# Designing a minibinder for a pentatricopeptide repeat-containing protein from Liliopsida

Target: MGRRWVAVGLVGEGRRVWEGMGRRGVKKGVEHYTCMVDLLGRRGHVEEAEALIVEGMVMEEGVEPDEAMWAALLGACRVHGRVDVAERVAQRIYG

Starting binder: MSESRKALLILKFLALISQFYEDFGPEFLSYFEYLFNILSSGFTKEITEEEKEAFKFVEKVPNTDDVDPREEFIEFIEEFIKEN

Backbone model:
């Protein structure tokens, strides 16, 4: 039996790809992070998107996210009513 | 095509679908799944002319604003097809 998108979902497929990259040692660039953050944010997984930036880009890769990346996360927080996450993110950027 | 570029193309495709998934009904989900399977298999086999034509469906999706991430995705696909 094959998997179907109804059972797994768009985020599920994205997570599978992302985790597979880690297991295979595949290099992740800024564009990979941008796409995954966009996918997670649009689907309401804003804390996961935040963690991907902070724990993945900053902590693991040592790469500073650009303004567009932070703006995308803040935009997702606004759309999904996550003021708590937005305040935390703004404090990290500006505080 | 490197594994990194293959993964990027897949992630871009999923992000694109997520942008207009809310705008279209479930009939588009089945069609996007079909395109995803073509994309995934194309990394290991030649893409047929029929399969290349299927990707033009993305051009029929309504554009809503100034920035169109679909054009970037289409450019990735076109470049991949040229290389194969």
């Amino acid at each position: 039996m094959g998997r179907r998108w109804v059972a797994v979902g768009l985020v599920g497929e994205g997570r599978r790809v992302w985790e597979g990259m880690g297991r295979r040692g595949v290099k992740k660039g800024v564009e990979h992070y941008t796409c995954m953050v966009d996918l997670l944010g649009r689907r309401g997984h804003v804390e996961e998107a935040e963690a991907l930036i902070v724990e993945g880009m900053v902590m693991e890769e040592g790469v500073e996210p650009d303004e567009a990346m932070w703006a995308a996360l803040l935009g997702a927080c606004r759309v999904h009513g996550r003021v708590d996450v937005a305040e935390r993110v703004a404090q990290r950027i500006y505080g | 095509m490197s594994e990194s570029r293959k993964a990027l193309l897949i992630l871009k495709f999923l992000a694109l679908i997520s942008q207009f998934y809310e705008d279209f009904g479930p009939e588009f989900l089945s069609y996007f799944e079909y395109l995803f399977n073509i994309l995934s298999s194309g990394f290991t086999k030649e893409i047929t002319e029929e399969e290349k034509e299927a990707f033009k469906f993305v051009e029929k999706v309504p554009n809503t604003d100034d920035v169109d991430p679909r054009e970037e995705f289409i450019e990735f696909i076109e470049e991949f097809i040229k290389e194969n």

Every structure and binding change here comes from computer prediction, not from laboratory measurement.

## 1. Positions 11, 12 and 14

In the binder's first helix, L11 packs against target V17, W18 and H32, K12 against target C35, and L14 against target E13 and L39. What follows from L to E at position 11, K to M at 12 and L to F at 14?

Result: The mutant is predicted to bind far worse, with no reliable pose. Burying a charge among nonpolar groups at 11 is a plausible cause. The starting design stays.

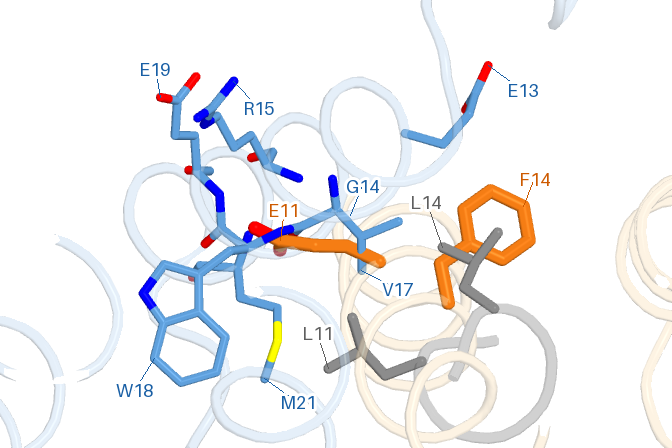
L to E at 11 and L to F at 14, overlaid on the earlier pose near target E13, V17 and W18, with old side chains gray, new ones orange and target residues blue. Here and below, any dashes link polar atoms that lie close in one sampled model; a bond that most other predictions lack is treated as absent in the text.

## 2. Position 18

Binder S18, in the first helix, grazes target L10, L39, R42 and R43. What does S to D at position 18 do?

Result: Predicted binding is about the same, so the substitution is not kept. D18 forms salt bridges with both arginines and packs against both leucines. The cost of stripping water from its charge may cancel the gain.

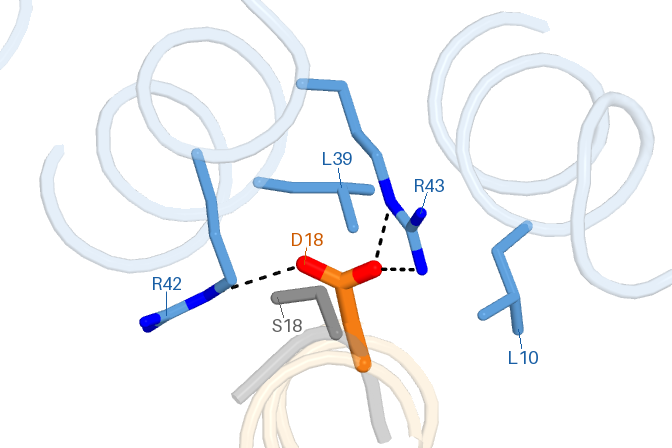
S to D at 18, with target L10, L39, R42 and R43.

## 3. Position 29

In the second helix, binder L29 just reaches target V6. Does L to F at position 29 matter?

Result: The modelled interaction hardly changes, and leucine stays. The ring rests against target V6, apparently adding little.

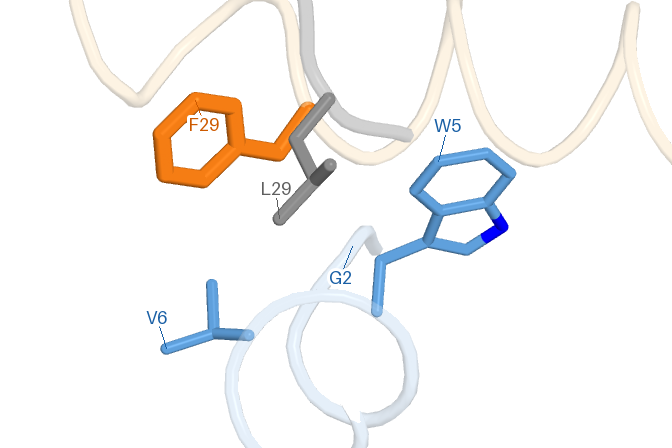
L to F at 29, with target G2, W5 and V6.

## 4. Positions 11, 18 and 19

Binder L11 meets target V17, W18 and H32, binder S18 makes only light contact, and binder Q19 lies against target R42. How do L to Y at position 11, S to P at 18 and Q to I at 19 fare?

Result: The modelled interaction gets weaker, and none is kept. Y11 hydrogen-bonds to the backbone of target G14 and W18, but I19 loses target R42. P18 touches target L10 and may distort its own helix.

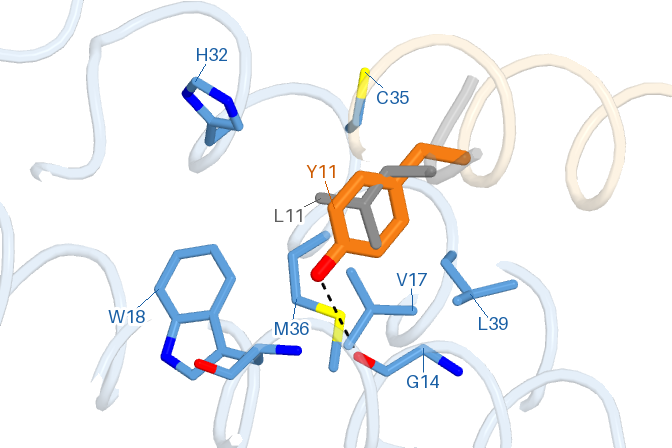
L to Y at 11, with target G14, V17, W18, C35 and M36.

## 5. Positions 3, 10 and 12

Along the first helix, binder E3, I10 and K12 contact target V26, V17 and C35, respectively. What about E to A at position 3, I to A at 10 and K to R at 12?

Result: The mutant is predicted to bind better and becomes the best design so far. A10 and R12 keep the same partners, while A3 nearly loses its own. These contacts do not explain the gain.

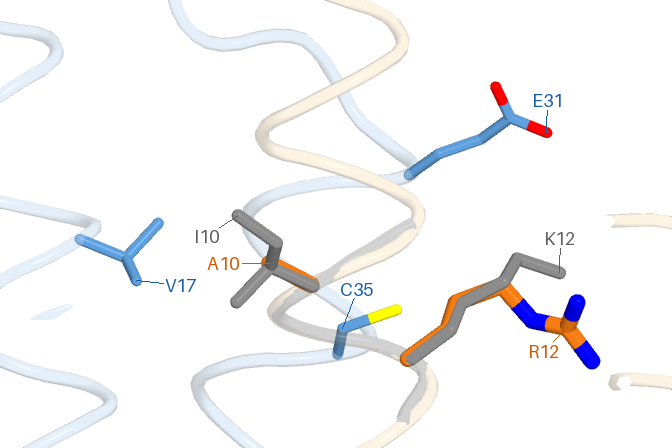
K to R at 12 and I to A at 10, with target V17, E31 and C35.

## 6. Positions 3, 15 and 32

Binder A3 brushes target V26, A15 brushes target C35, D38 and L39, and second-helix F32 brushes target W5. What comes of A to V at position 3, A to I at 15 and F to Y at 32?

Result: The combination is computed to be unfavorable and is dropped. V3 and I15 pack more extensively, but Y32 has no steady contact, binder L11 loses target H32 and binder L14 loses target W5. Added bulk may shift the helix.

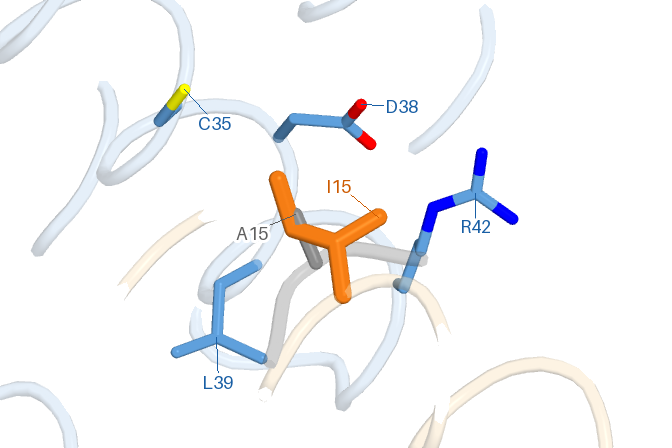
A to I at 15, with target C35, D38, L39 and R42.

## 7. Position 21

Binder Y21, in the loop after the first helix, leans on target R43. How does Y to V at position 21 affect binding?

Result: The modelled interaction gets stronger, making this the best design so far. V21 only skims target L10 and R43, while binder F13, L14 and E33 pick up target W5, L39 and G2, respectively, and binder L11 loses target G14. Removing the ring may let the helices settle better.

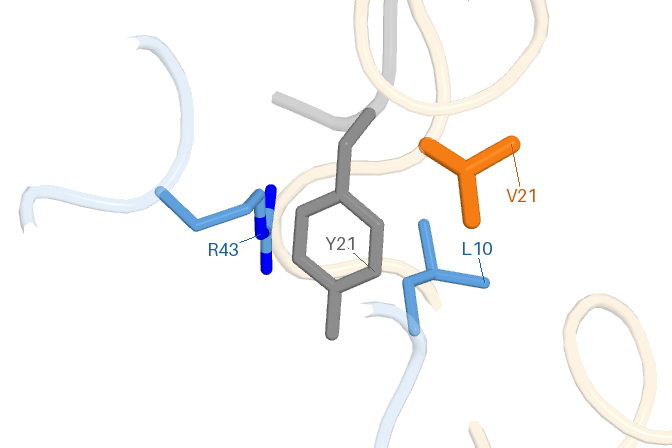
Y to V at 21, with target L10 and R43.

## 8. Positions 11, 21 and 32

Binder L11 sits against target V17, W18 and H32, V21 skims target L10 and R43, and F32 now packs against target W5. What happens with L to F at position 11, V to G at 21 and F to T at 32?

Result: Predicted binding is worse, so the best design so far stands. F11 touches more of the target and the loop hydrogen-bonds to target R3, but T32 scarcely reaches target W5. Binder L8, R12 and Q19 lose contacts, perhaps because the larger ring displaces their helix.

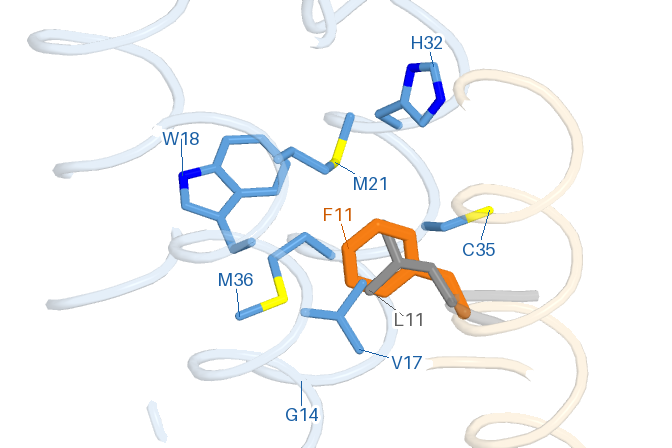
L to F at 11, with target V17, W18, M21, H32 and M36.

## 9. Positions 3, 8 and 19

In the first helix, binder A3 grazes target R24 and V26, L8 contacts target E31 and H32, and Q19 contacts target R42. What is the effect of A to E at position 3, L to Q at 8 and Q to N at 19?

Result: The set is computed to be favorable and gives the new best design so far. The restored E3 forms a salt bridge with target R24, N19 hydrogen-bonds to target R42, and Q8 stays against target E31. Polar partners probably suit these charged residues, though no single substitution can be credited.

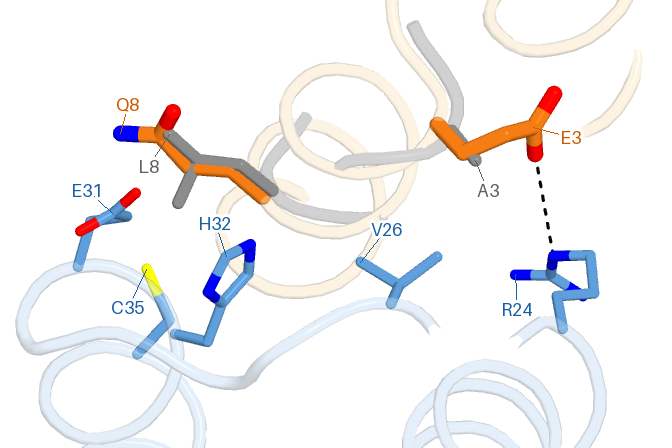
L to Q at 8 and A to E at 3, with target R24, V26, E31 and H32.

## 10. Positions 4, 5 and 32

Binder S4 hydrogen-bonds to target H32 through side chain and backbone, R5 has no steady partner, and F32 lightly touches target W5. How do S to E at position 4, R to E at 5 and F to V at 32 perform?

Result: The modelled interaction gets much weaker, and the mutant is discarded. E4 keeps only the backbone bond, V32 packs against target W5, and binder L29 loses target V6 and L10. Although E5 touches nothing steadily, added negative charge near target E31 may hurt.

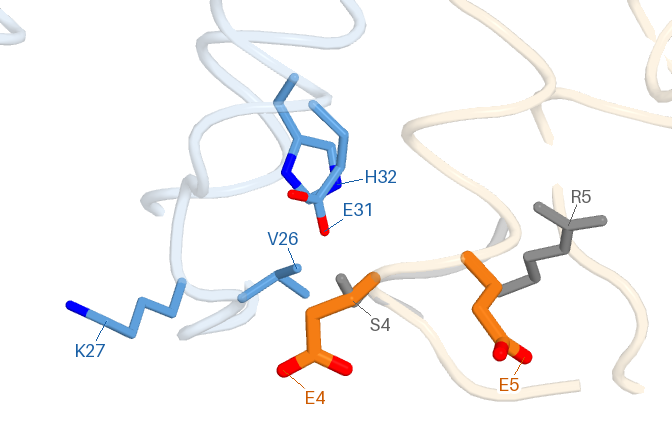
S to E at 4 and R to E at 5, with target V26, E31 and H32.

## 11. Positions 14, 17 and 26

Binder L14 contacts target W5, E13 and L39, I17 contacts target W5 and L10, and second-helix P26 contacts target V6. What do L to F at position 14, I to F at 17 and P to K at 26 bring?

Result: This mutant is predicted to bind far worse and is set aside. Binder F13, F14 and F17 all lose target W5, while binder K26 and L29 lose target V6. The new rings may crowd this nonpolar patch.

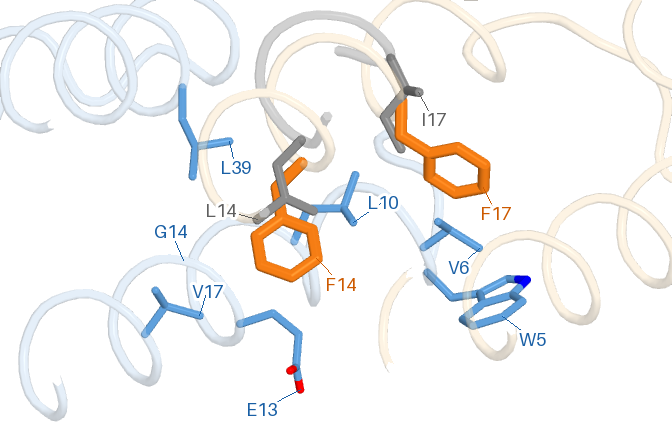
L to F at 14 and I to F at 17, with target W5, L10, E13 and L39.

## 12. Positions 8, 11 and 32

Binder Q8 touches target E31, L11 nestles against target G14, V17, W18 and H32, and F32 grazes target W5. What about Q to E at position 8, L to K at 11 and F to Y at 32?

Result: Computed to be highly unfavorable, the mutant has no dependable pose and is dropped. E8 would face a like charge, and K11 would put a charge on a largely nonpolar surface.

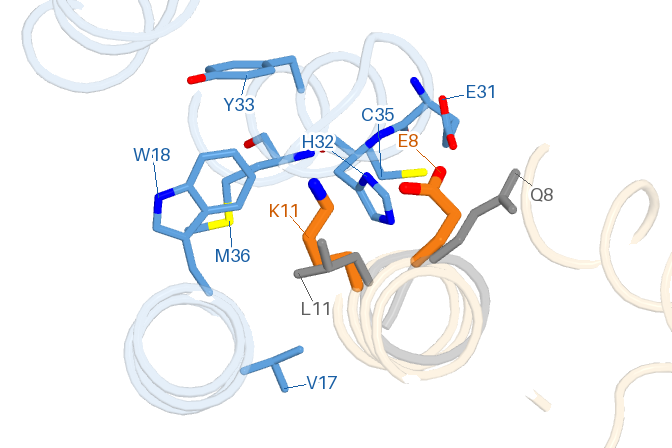
L to K at 11 and Q to E at 8, overlaid on the earlier pose near target V17, W18 and E31.

## 13. Positions 18, 33 and 36

Binder S18 contacts target R43. In the second helix, E33 bonds to target R4 by a salt bridge and to the backbone of target R4 and W5, while F36 packs against target W5 and E13. What follows from S to I at position 18, E to F at 33 and F to M at 36?

Result: Predicted binding is much worse, with no trustworthy pose, and nothing is kept. Phenylalanine cannot make the glutamate's polar bonds, which may contribute.

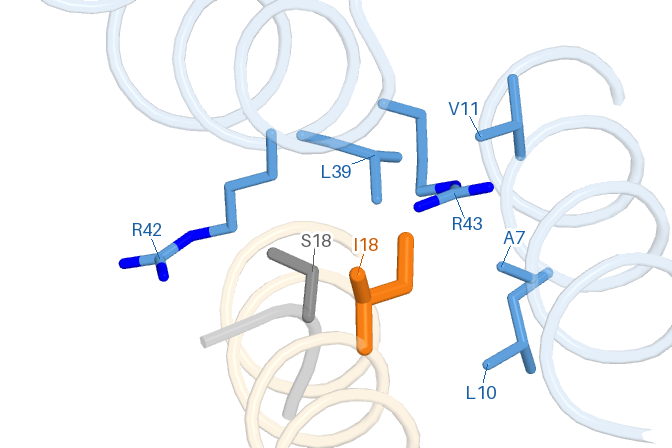
S to I at 18, with target L10, L39, R42 and R43.

## 14. Position 32

Binder F32 makes only glancing contact with target W5. What does F to V at position 32 do alone?

Result: The modelled interaction gets weaker, so phenylalanine stays. V32 packs against target W5, but binder F13 no longer does. The ring at 32 may help hold neighboring side chains in place.

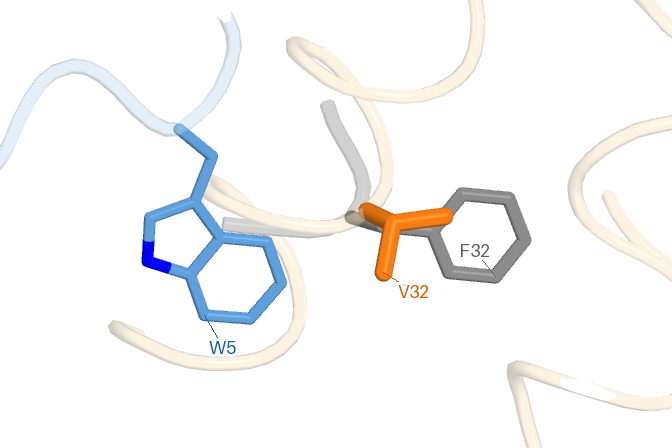
F to V at 32, with target W5.

## 15. Position 56

Binder K56, in the third helix, has no steady target contact. Does K to R at position 56 matter?

Result: Predicted binding is essentially unchanged, and lysine stays. R56 keeps the charge and likewise lies away from the target.

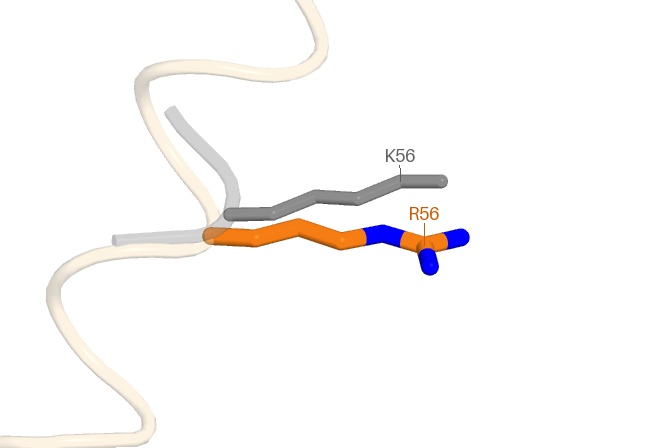
K to R at 56, with no target residue close enough to draw.

## 16. Positions 11, 22 and 33

Binder L11 contacts target G14, V17, W18 and H32, the backbone of loop residue E22 bonds to target R43, and E33 grips target R4 and W5. How do L to M at position 11 and E to D at both 22 and 33 fare?

Result: These conservative substitutions are computed to be strongly unfavorable together and are dropped. M11 trades target G14 for M36, and D22 forms a salt bridge with target R43. D33 loses target R4, probably for lack of reach, and binder L29 loses target V6 and L10.

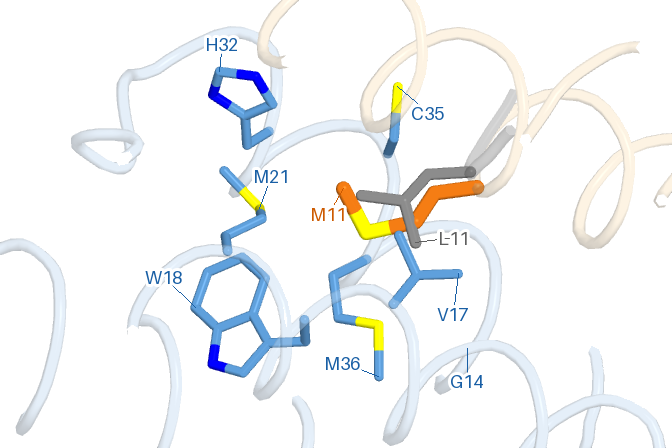
L to M at 11, with target V17, W18, H32 and M36.

## 17. Positions 7, 14 and 15

In the first helix, binder A7 faces target M21, L14 faces target W5, E13 and L39, and A15 faces target D38 and L39. What comes of A to N at position 7, L to V at 14 and A to Y at 15?

Result: The modelled interaction gets far weaker, leaving no credible pose, and the best design so far holds. Larger residues may not fit the alanine sites, while valine may leave a gap.

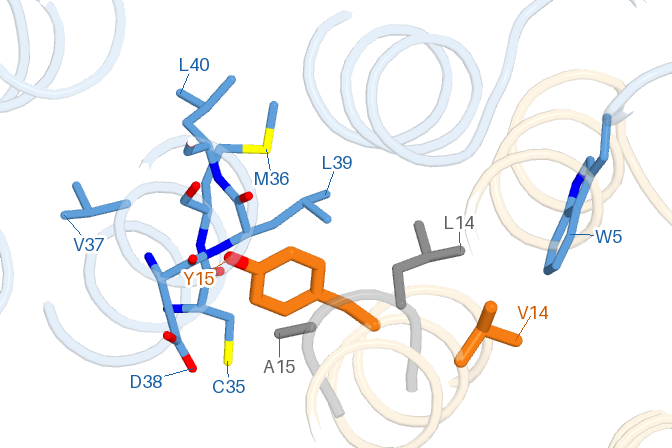
L to V at 14 and A to Y at 15, overlaid on the earlier pose near target W5, D38 and L39.

## 18. Positions 4, 19 and 30

Binder S4 and N19 hydrogen-bond to target H32 and R42, respectively, and second-helix S30 skims target G2 and V6. What happens with S to K at position 4, N to D at 19 and S to R at 30?

Result: The mutant is predicted to bind far worse, its pose is uncertain, and it is not kept. Long, positively charged side chains may suit the two serine sites poorly.

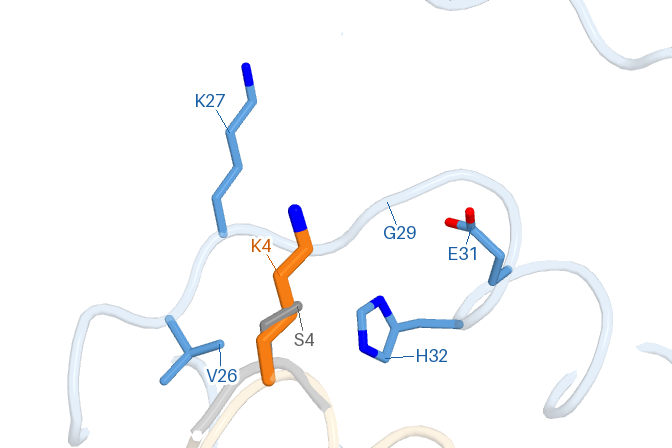
S to K at 4, with target V26, K27, E31 and H32.

## What this target wants

The best design overall is mutant 9, predicted to bind far better than the start, with a confidently modelled interface. It carries L to Q at position 8, I to A at 10, K to R at 12, Q to N at 19 and Y to V at 21.

Final binder: MSESRKAQLALRFLALISNFVEDFGPEFLSYFEYLFNILSSGFTKEITEEEKEAFKFVEKVPNTDDVDPREEFIEFIEEFIKEN

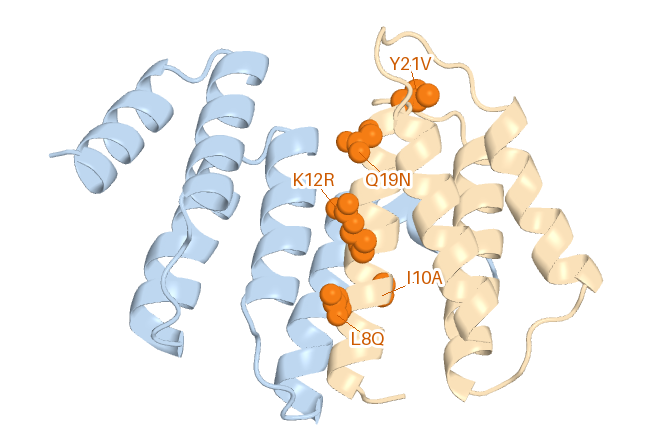
The final complex, with the target pale blue, the binder pale orange and side chains that differ from the start as orange spheres.

The predictions favor a nonpolar center on the binder's first helix: L11 against target V17 and W18, L14 and I17 against target W5, and small alanines at 7, 10 and 15. Binder F13, L29 and F36 also gather around target W5, apparently supported by F32. At loop position 21, valine is favored over tyrosine.

Around this center, they favor polar partners: binder E3 for target R24, S4 for H32, Q8 for E31, R12 for D38, N19 for R42, and E33 for R4 and the nearby backbone.

They argue against charge or aromatic bulk at binder position 11, resizing 14, enlarging 4 or 15, and replacing E33, although all of these are tested only alongside other substitutions. An extra contact or salt bridge does not by itself improve predicted binding, especially when existing packing is lost.